Engineer: The target is the large ribosomal subunit protein uL22c from seed plants, and the binder is a nanobody, numbered sequentially along its chain.

Target sequence: MVTKNSTRTEVKALAQNIHMSPFKARRVIDQIRGRSYEETLMILELMPYRAAFTILKLVYSAAANANNLGLNEAESFISKAEVNGGTVLKRLRPRARGRSYRIKRPTCHITIVLKDKSKNL

Starting design: DVQLQESGGGLVQAGGSLRLSCAASGSLFSFFSTGWWRQAPGKEREFVARITLNGRITLADSVKGRFTISIDSAENTLALQMNRLKPEDTAVYYCFARGPKVYWGQGTQVTVSS

Predicted complex (target, then binder):
Amino acid sequence: MVTKNSTRTEVKALAQNIHMSPFKARRVIDQIRGRSYEETLMILELMPYRAAFTILKLVYSAAANANNLGLNEAESFISKAEVNGGTVLKRLRPRARGRSYRIKRPTCHITIVLKDKSKNL
Amino acid sequence: DVQLQESGGGLVQAGGSLRLSCAASGSLFSFFSTGWWRQAPGKEREFVARITLNGRITLADSVKGRFTISIDSAENTLALQMNRLKPEDTAVYYCFARGPKVYWGQGTQVTVSS
Repeated sequence: MVTKNSTRTEVKALAQNIHMSPFKARRVIDQIRGRSYEETLMILELMPYRAAFTILKLVYSAAANANNLGLNEAESFISKAEVNGGTVLKRLRPRARGRSYRIKRPTCHITIVLKDKSKNL
Repeated sequence: DVQLQESGGGLVQAGGSLRLSCAASGSLFSFFSTGWWRQAPGKEREFVARITLNGRITLADSVKGRFTISIDSAENTLALQMNRLKPEDTAVYYCFARGPKVYWGQGTQVTVSS
């Protein structure tokens, strides 16, 4: 509450180390980037995919934080939506016949920013 | 799995009212959102109303001021009060709930005659 007079117009939510390929996450993220909060909910509510549920939870968390800070989530939009790859580095080891295998467990980090449209310049 | 069942649909004259209900086999408060979508013949399903876990209510512009969404916690039912109905409101109305999965009811027909 001490920062009530701040010029805060946006709220960030970050989900780290999500056990999901960045490619799958980006397919959902690309559908919501730049859309209003209401449109984003409508899109994600219809998507039965695991990535959509994960991203919906993140969007909801951002919206709840925005509401607690006095921002109008109903008048907000997805101003930033990013997926960054996060991989567990696996050592390349020589195997029989000189081949090596990489065992990849894809992970990603998802960033969502909600911005209040009423404060857009 | 969660079961959703709508009731309260029917035929009504323009200007009239209907109240739709959606009963859920699990607690409605366990979902991130619950609400209503509708589908008119030959059209894609369209959003009507939602209530989220934090109590935020959203209504489609076409129904603002006419429709009210609520949850009856004692009966664990989601309600849609529809007033000043128009022929354009004619559709099958679906209850939905969004948790880890998307849950839909079977739909209930609402027909508004002129």

How does it sit?

Analyst: Every structure and binding outcome here is a computed prediction, not a measurement. The nanobody covers a mostly helical patch. In CDR1, F32 rests on target F53, L56 and K57, and S33 hydrogen-bonds to target E45. In CDR2, R50 and R56 form salt bridges with target E45 and E73 respectively, while N54 meets target Y60. In CDR3, R98 hydrogen-bonds to the backbone of target M47, and F96 and P100 lie against target E45 and F53 respectively. Framework residues W37, F47 and W104 cover target M42 and L46.

Engineer: That is our first baseline. Will the binder replacements S33->V, R50->F and R56->D let it engage the target more strongly?

Analyst: No, the prediction is far weaker binding, with no reliable pose. The design gives up the S33 hydrogen bond and R50 salt bridge to target E45, and puts an acid where R56 pairs with target E73. Lost charge pairing is a plausible cause, though the replacements cannot be judged separately.

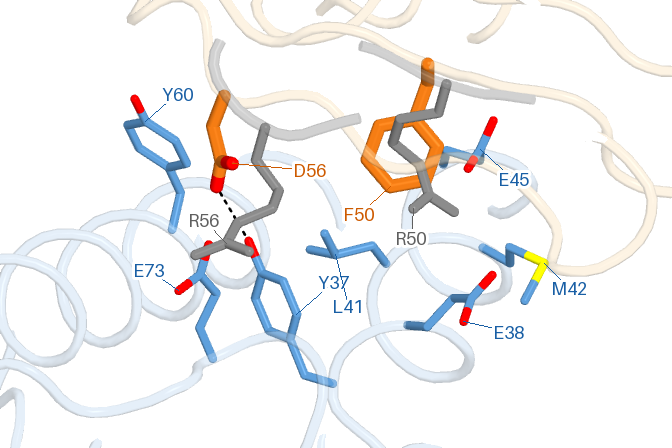
R50->F and R56->D are shown near target L41, E45 and E73, with old side chains gray, new ones orange and target residues blue. These views use one predicted model apiece and draw its polar contacts as dashes; the text follows the consensus of the predictions, so the two can differ.

Engineer: For F32->V with R50->H, which way does binding move?

Analyst: Downward: predicted binding deteriorates, and the pose becomes uncertain. Valine has less reach than the ring that spans target F53, L56 and K57. Histidine is shorter than arginine and mostly neutral, so probably a poor partner for target E45. Either could account for the drop.

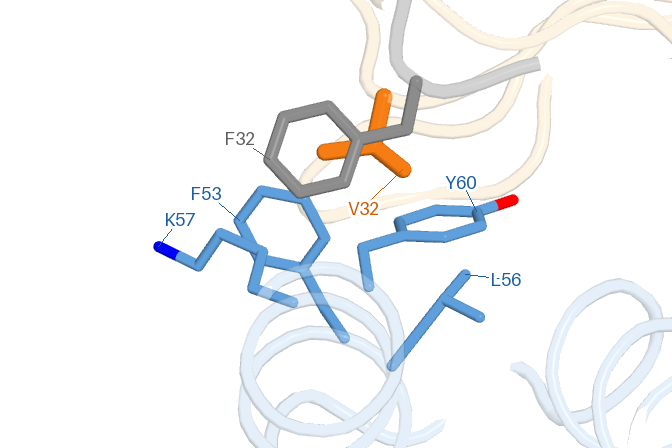
F32->V is shown with target F53, L56, K57 and Y60.

Engineer: Consider R50->A, L53->K and V102->L. Do they raise, lower or preserve binding?

Analyst: They lower it sharply in the prediction, leaving no dependable placement. In the baseline, L53 only grazes target Y60, and V102 in CDR3 only grazes target E45 through P48. R50 has more to lose, lying along target L41 and pairing with E45, so its truncation is my main suspect.

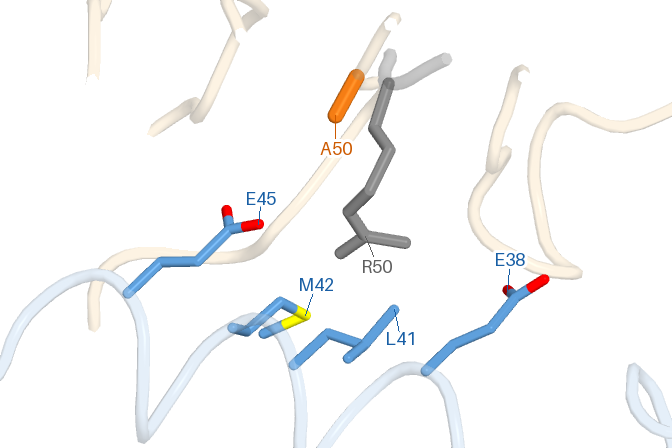
R50->A is shown with target E38, L41, M42 and E45.

Engineer: Will R98->K and G99->N in CDR3 strengthen engagement?

Analyst: No, binding is expected to be much weaker, and the binder finds no convincing position. R98 lies against target E45, F53 and L56 and bonds to the M47 backbone. Lysine keeps the charge but lacks arginine's flat, branched hydrogen-bonding tip. Asparagine might also strain the loop where glycine skims target F53.

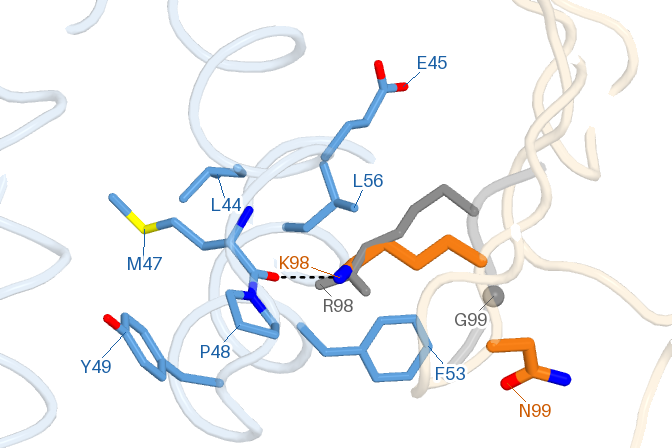
R98->K and G99->N are shown with target L44, E45, M47, F53 and L56.

Engineer: What direction does binding take with T52->F in CDR2?

Analyst: Upward: predicted binding improves. Threonine hardly reaches target Y60, whereas phenylalanine settles against both L41 and Y60. The ring seems to fill an underused hydrophobic space, outweighing the loss of binder N54's backbone hydrogen bond and packing with Y60. This design becomes the baseline.

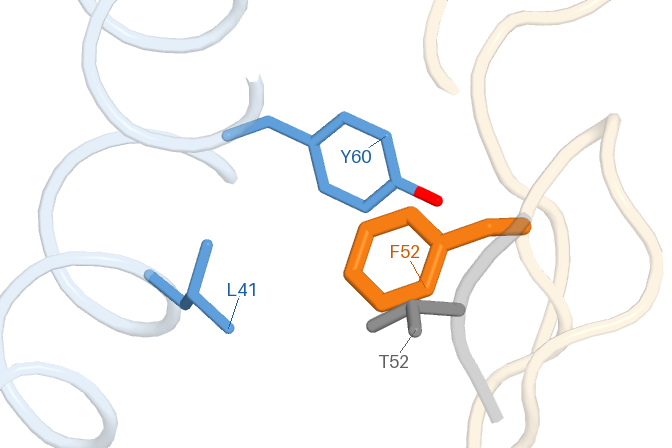
T52->F is shown with target L41 and Y60.

Engineer: Take R56->P with R98->Y. Is binding raised, lowered or preserved?

Analyst: Lowered greatly, by the prediction, with no trustworthy pose. Proline cannot make R56's salt bridge to target E73. Tyrosine is unlikely to reproduce R98's hydrogen bonds, which in this baseline reach the backbone of target L44 and M47. Both losses may contribute.

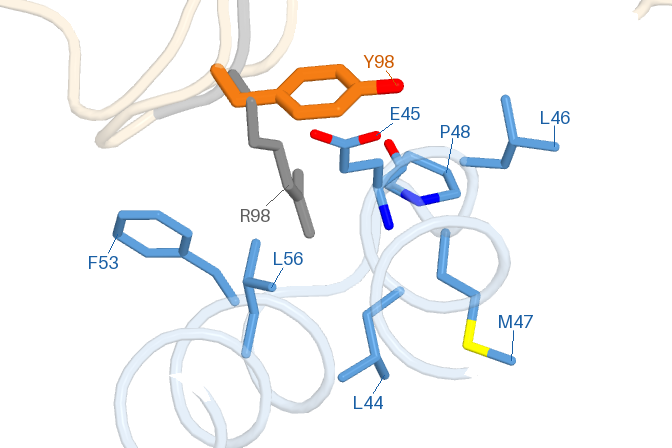
R98->Y, laid onto the earlier design's pose, is shown with target L44, E45, M47 and F53.

Engineer: Will N54->S let the binder hold the target more strongly?

Analyst: Yes, more strongly in the model. The baseline's asparagine hydrogen-bonds to target Y60, and serine does too, while binder R56 gains contact with that ring. Perhaps the smaller side chain lets CDR2 settle closer. S54 joins the baseline.

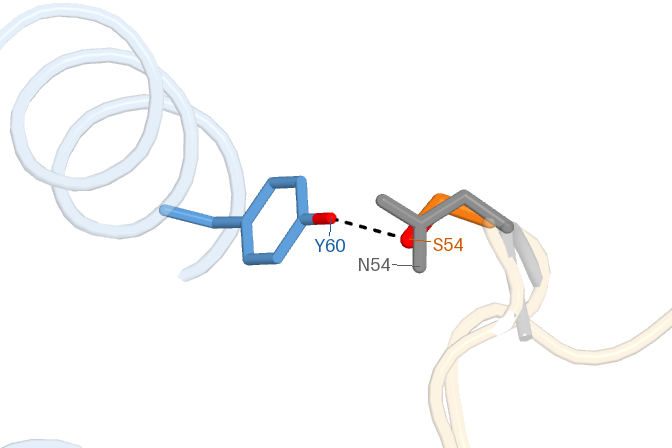
N54->S is shown with target Y60.

Engineer: For L53->Y with V102->I, what is the direction of change?

Analyst: Upward: computed binding improves. L53 has no consistent contact, but tyrosine leans on target Y60. Isoleucine turns valine's glancing touch into packing against target L46, M47 and P48, a nonpolar stretch suited to its extra carbon. Binder R56 leaves Y60. Either replacement could supply the gain, and both carry forward.

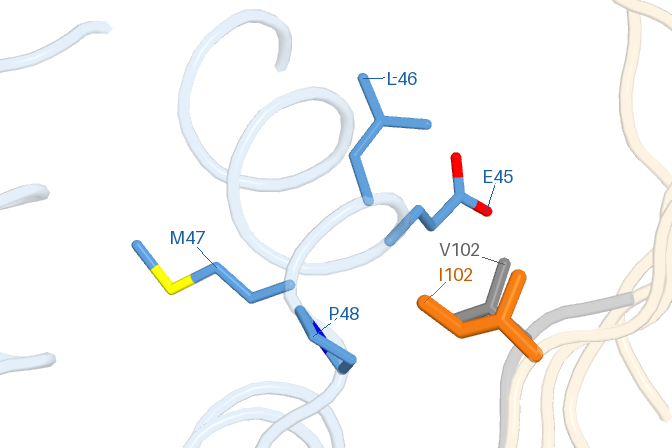
V102->I is shown with target E45, L46, M47 and P48.

Engineer: Consider R98->Q alone. Does it raise, lower or preserve binding?

Analyst: It lowers predicted binding drastically, and no credible pose remains. Arginine bonds to the backbone of target L44 and M47 and rests on F53. Glutamine can donate hydrogen bonds but is shorter and uncharged. Together with the designs containing lysine and tyrosine, this suggests the site needs arginine's particular reach and tip.

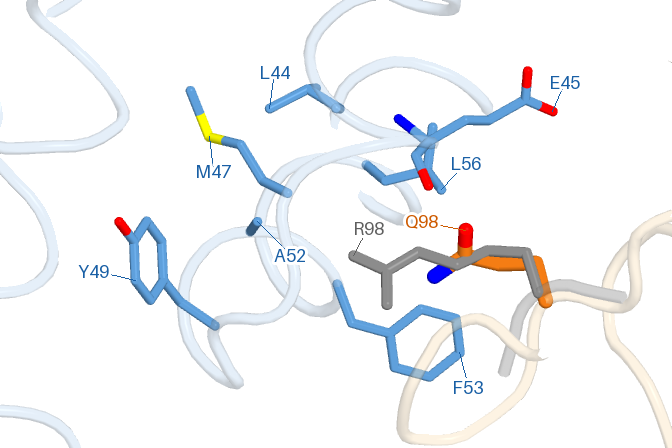
R98->Q, laid onto the earlier design's pose, is shown with target L44, M47, F53 and L56.

Engineer: Will R50->P, F52->W and S54->R make engagement stronger?

Analyst: No, far weaker in the prediction. R50 now forms salt bridges with target E38 and E45, and proline makes no lasting contact. Tryptophan keeps target L41 but trades Y60 for E45, while arginine at 54 loses serine's bond to Y60. Binder R98 also gains packing on target E45 but drops its bond to L44. The blame cannot be apportioned.

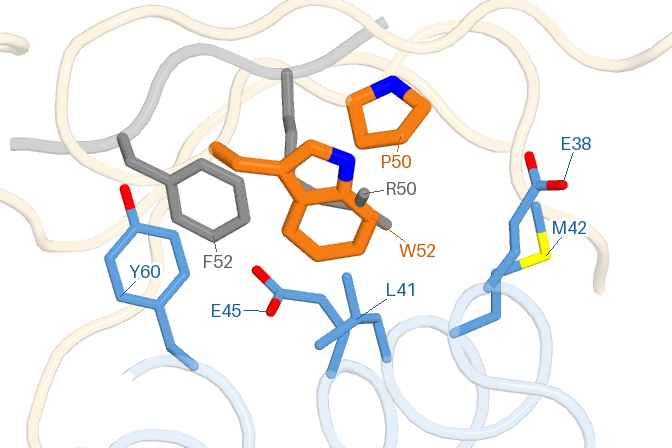
F52->W and R50->P are shown with target E38, L41, E45 and Y60.

Engineer: Which way does F32->W move binding?

Analyst: Downward: modelled binding deteriorates. Tryptophan touches target F53, L56, K57 and Y60, just as phenylalanine does, so the contacts do not explain it. With valine also appearing in a weaker design, phenylalanine may simply be the better fit.

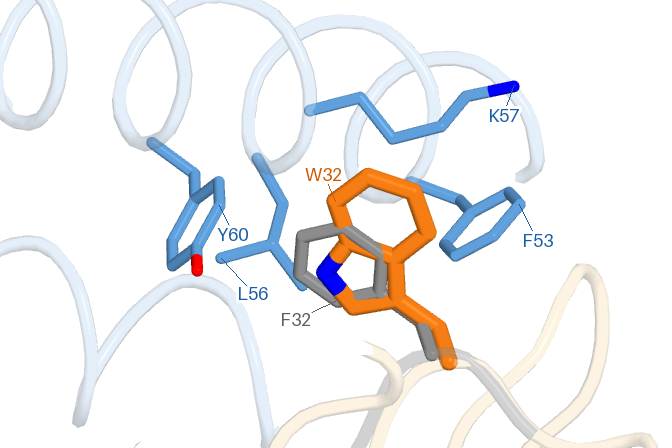
F32->W is shown with target F53, L56, K57 and Y60.

Engineer: Consider R50->S, F52->Y and R56->K. Do they raise, lower or preserve binding?

Analyst: They lower it steeply in the model. Tyrosine keeps target L41 and Y60 and adds a hydrogen bond to E45. Lysine retains the salt bridge to target E73 and touches Y60. Serine hydrogen-bonds to E45 but gives up R50's salt bridges and its packing on L41. I infer that neutral hydrogen bonds are a poor substitute for a positive charge beside target E38 and E45.

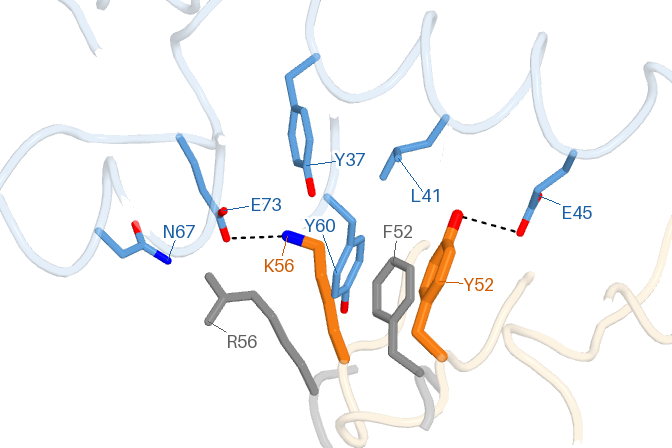
F52->Y and R56->K are shown with target L41, E45, Y60 and E73.

Engineer: Will R56->K with P100->E let the binder engage more strongly?

Analyst: No, about as strongly, according to the prediction. Lysine preserves the salt bridge to target E73, suggesting either positive side chain serves there. Glutamate rests on target F53 as proline does. Binder R98 gains packing on target E45 and loses its bond to the L44 backbone. The baseline stays.

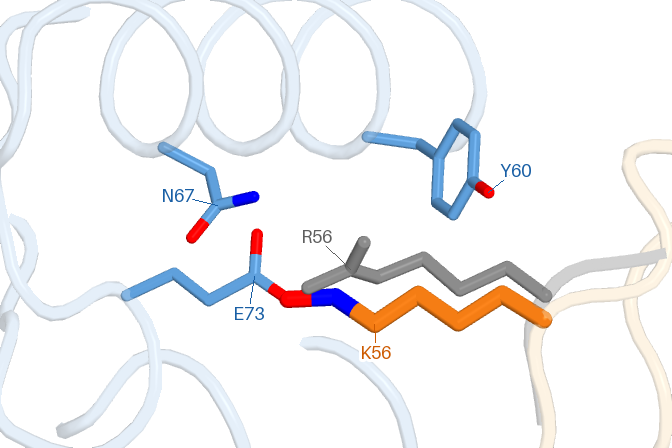
R56->K is shown with target Y60, N67 and E73.

Engineer: For T58->Y with R98->G, how does binding shift?

Analyst: Far downward in the prediction, with no reliable placement. T58 in CDR2 only brushes target E38, whereas glycine removes the whole side chain that bonds to the target L44 and M47 backbone. That loss could well suffice, given the glutamine result, though the tyrosine's effect is unknown.

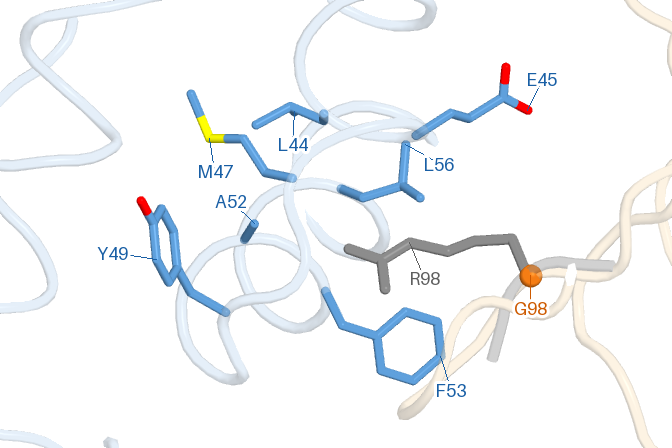
R98->G, laid onto the earlier design's pose, is shown with target L44, M47, F53 and L56.

Engineer: Take P100->E by itself. Does it raise, lower or preserve binding?

Analyst: It roughly preserves predicted binding. Either side chain lies against target F53, and binder R98 again exchanges its bond to target L44 for packing on E45. Glutamate's carbon stem may provide enough surface to stand in for proline. P100 stays in the baseline.

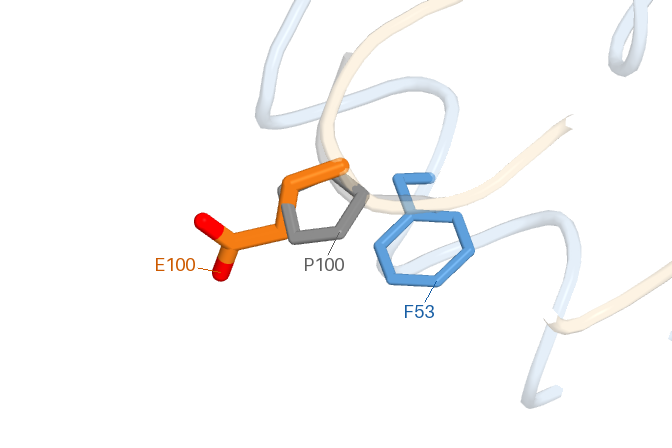
P100->E is shown with target F53.

Engineer: Will S33->V, S54->D and K101->A strengthen engagement?

Analyst: Yes, the prediction is stronger binding. Valine trades serine's hydrogen bond to target E45 for packing against that residue. Aspartate keeps the hydrogen bond to target Y60 and also lies against it. Position 101 in CDR3 has no regular contact before or after. Closer packing may explain the gain, but no replacement earns individual credit, and all enter the baseline. Valine's presence here also suggests it was not the main trouble alongside R50->F and R56->D.

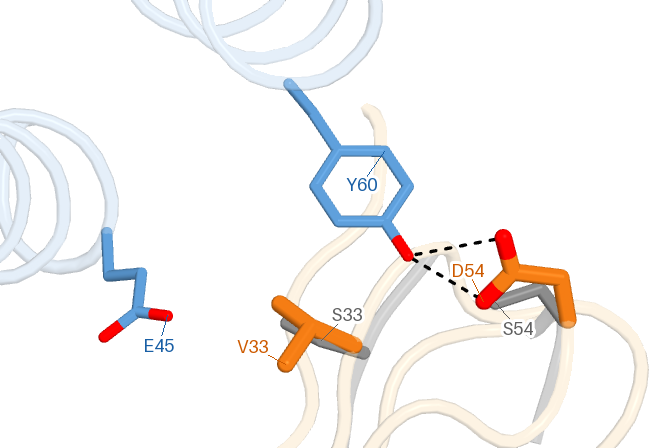
S54->D and S33->V are shown with target E45 and Y60.

Engineer: What direction does binding take with T58->S?

Analyst: Neither: computed binding is about level. Both side chains just skim target E38, so threonine's extra methyl group seems to contribute little. The baseline keeps T58.

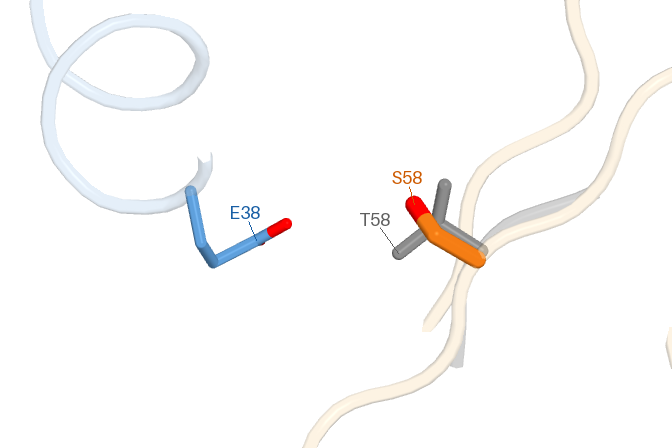
T58->S is shown with target E38.

Engineer: Consider V33->G, R50->N and F96->L. Do they raise, lower or preserve binding?

Analyst: They lower expected binding severely, and the pose becomes unreliable. V33, R50 and F96 all press against target E45, and each replacement is smaller. Asparagine also cannot form the salt bridges to target E38 and E45. Together they probably hollow out this part of the interface.

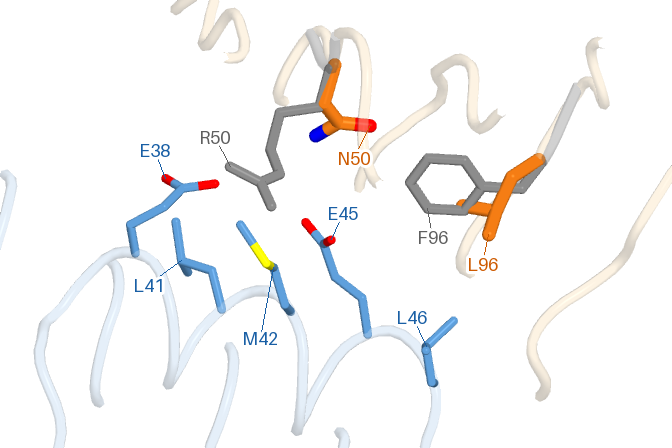
R50->N and F96->L, laid onto the earlier design's pose, are shown with target E38, L41, E45 and L46.

Engineer: Will the binder's Y53->F let it engage more strongly?

Analyst: No, less strongly in the model. Phenylalanine still meets target Y60, and binder R98 gains a bond to the target Y49 backbone, but binder F32 loses its packing on target F53, L56 and K57. That loss may explain the drop, though the contacts do not show why removing a hydroxyl causes it.

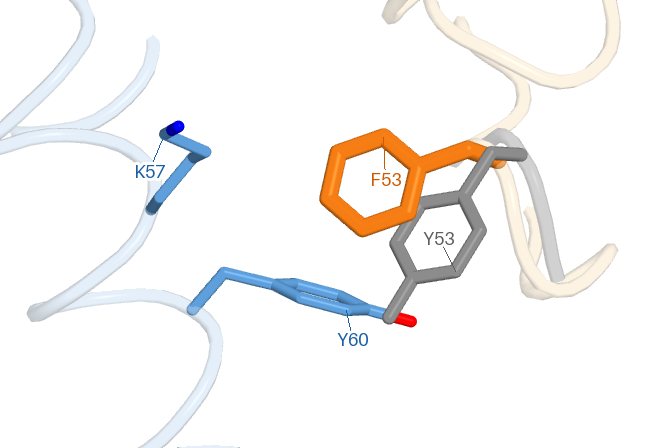
Binder Y53->F is shown with target K57 and Y60.

Engineer: Which design is best overall?

Analyst: The baseline carrying S33->V, T52->F, L53->Y, N54->D, K101->A and V102->I relative to the start. It is predicted to bind far better than the starting design, with a confidently modelled interface.

Final design: DVQLQESGGGLVQAGGSLRLSCAASGSLFSFFVTGWWRQAPGKEREFVARIFYDGRITLADSVKGRFTISIDSAENTLALQMNRLKPEDTAVYYCFARGPAIYWGQGTQVTVSS

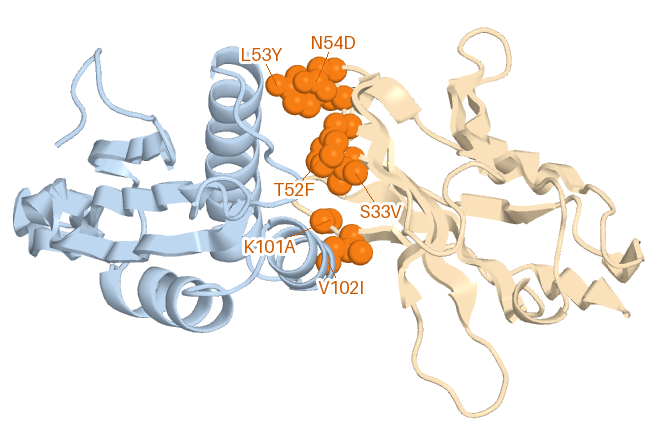
The whole final complex is shown with the target pale blue, the binder pale orange and side chains that differ from the start as orange spheres.

Engineer: What does this target want from a binder?

Analyst: The predictions favor arginine at binder 98, bonding to the backbone of target L44, E45 and M47, and arginine at 50, pairing with target E38 and E45. The case for 98 is more direct, since 50 only changes alongside other positions. Position 56 appears to suit either arginine or lysine opposite target E73.

Around those charges, they favor well-fitted rings: F32 against target F53, L56 and K57, F52 between target L41 and Y60, and Y53 on Y60, beside a small hydrogen-bonding residue at 54. The best design also has V33 and F96 against target E45, I102 on target L46 through P48, and its original framework aromatics over target M42 and L46. Binder 58 tolerates serine and 100 tolerates glutamate, without predicted gain.

The predictions argue against replacing R50 or R98, enlarging F32 to tryptophan, or removing the hydroxyl of Y53.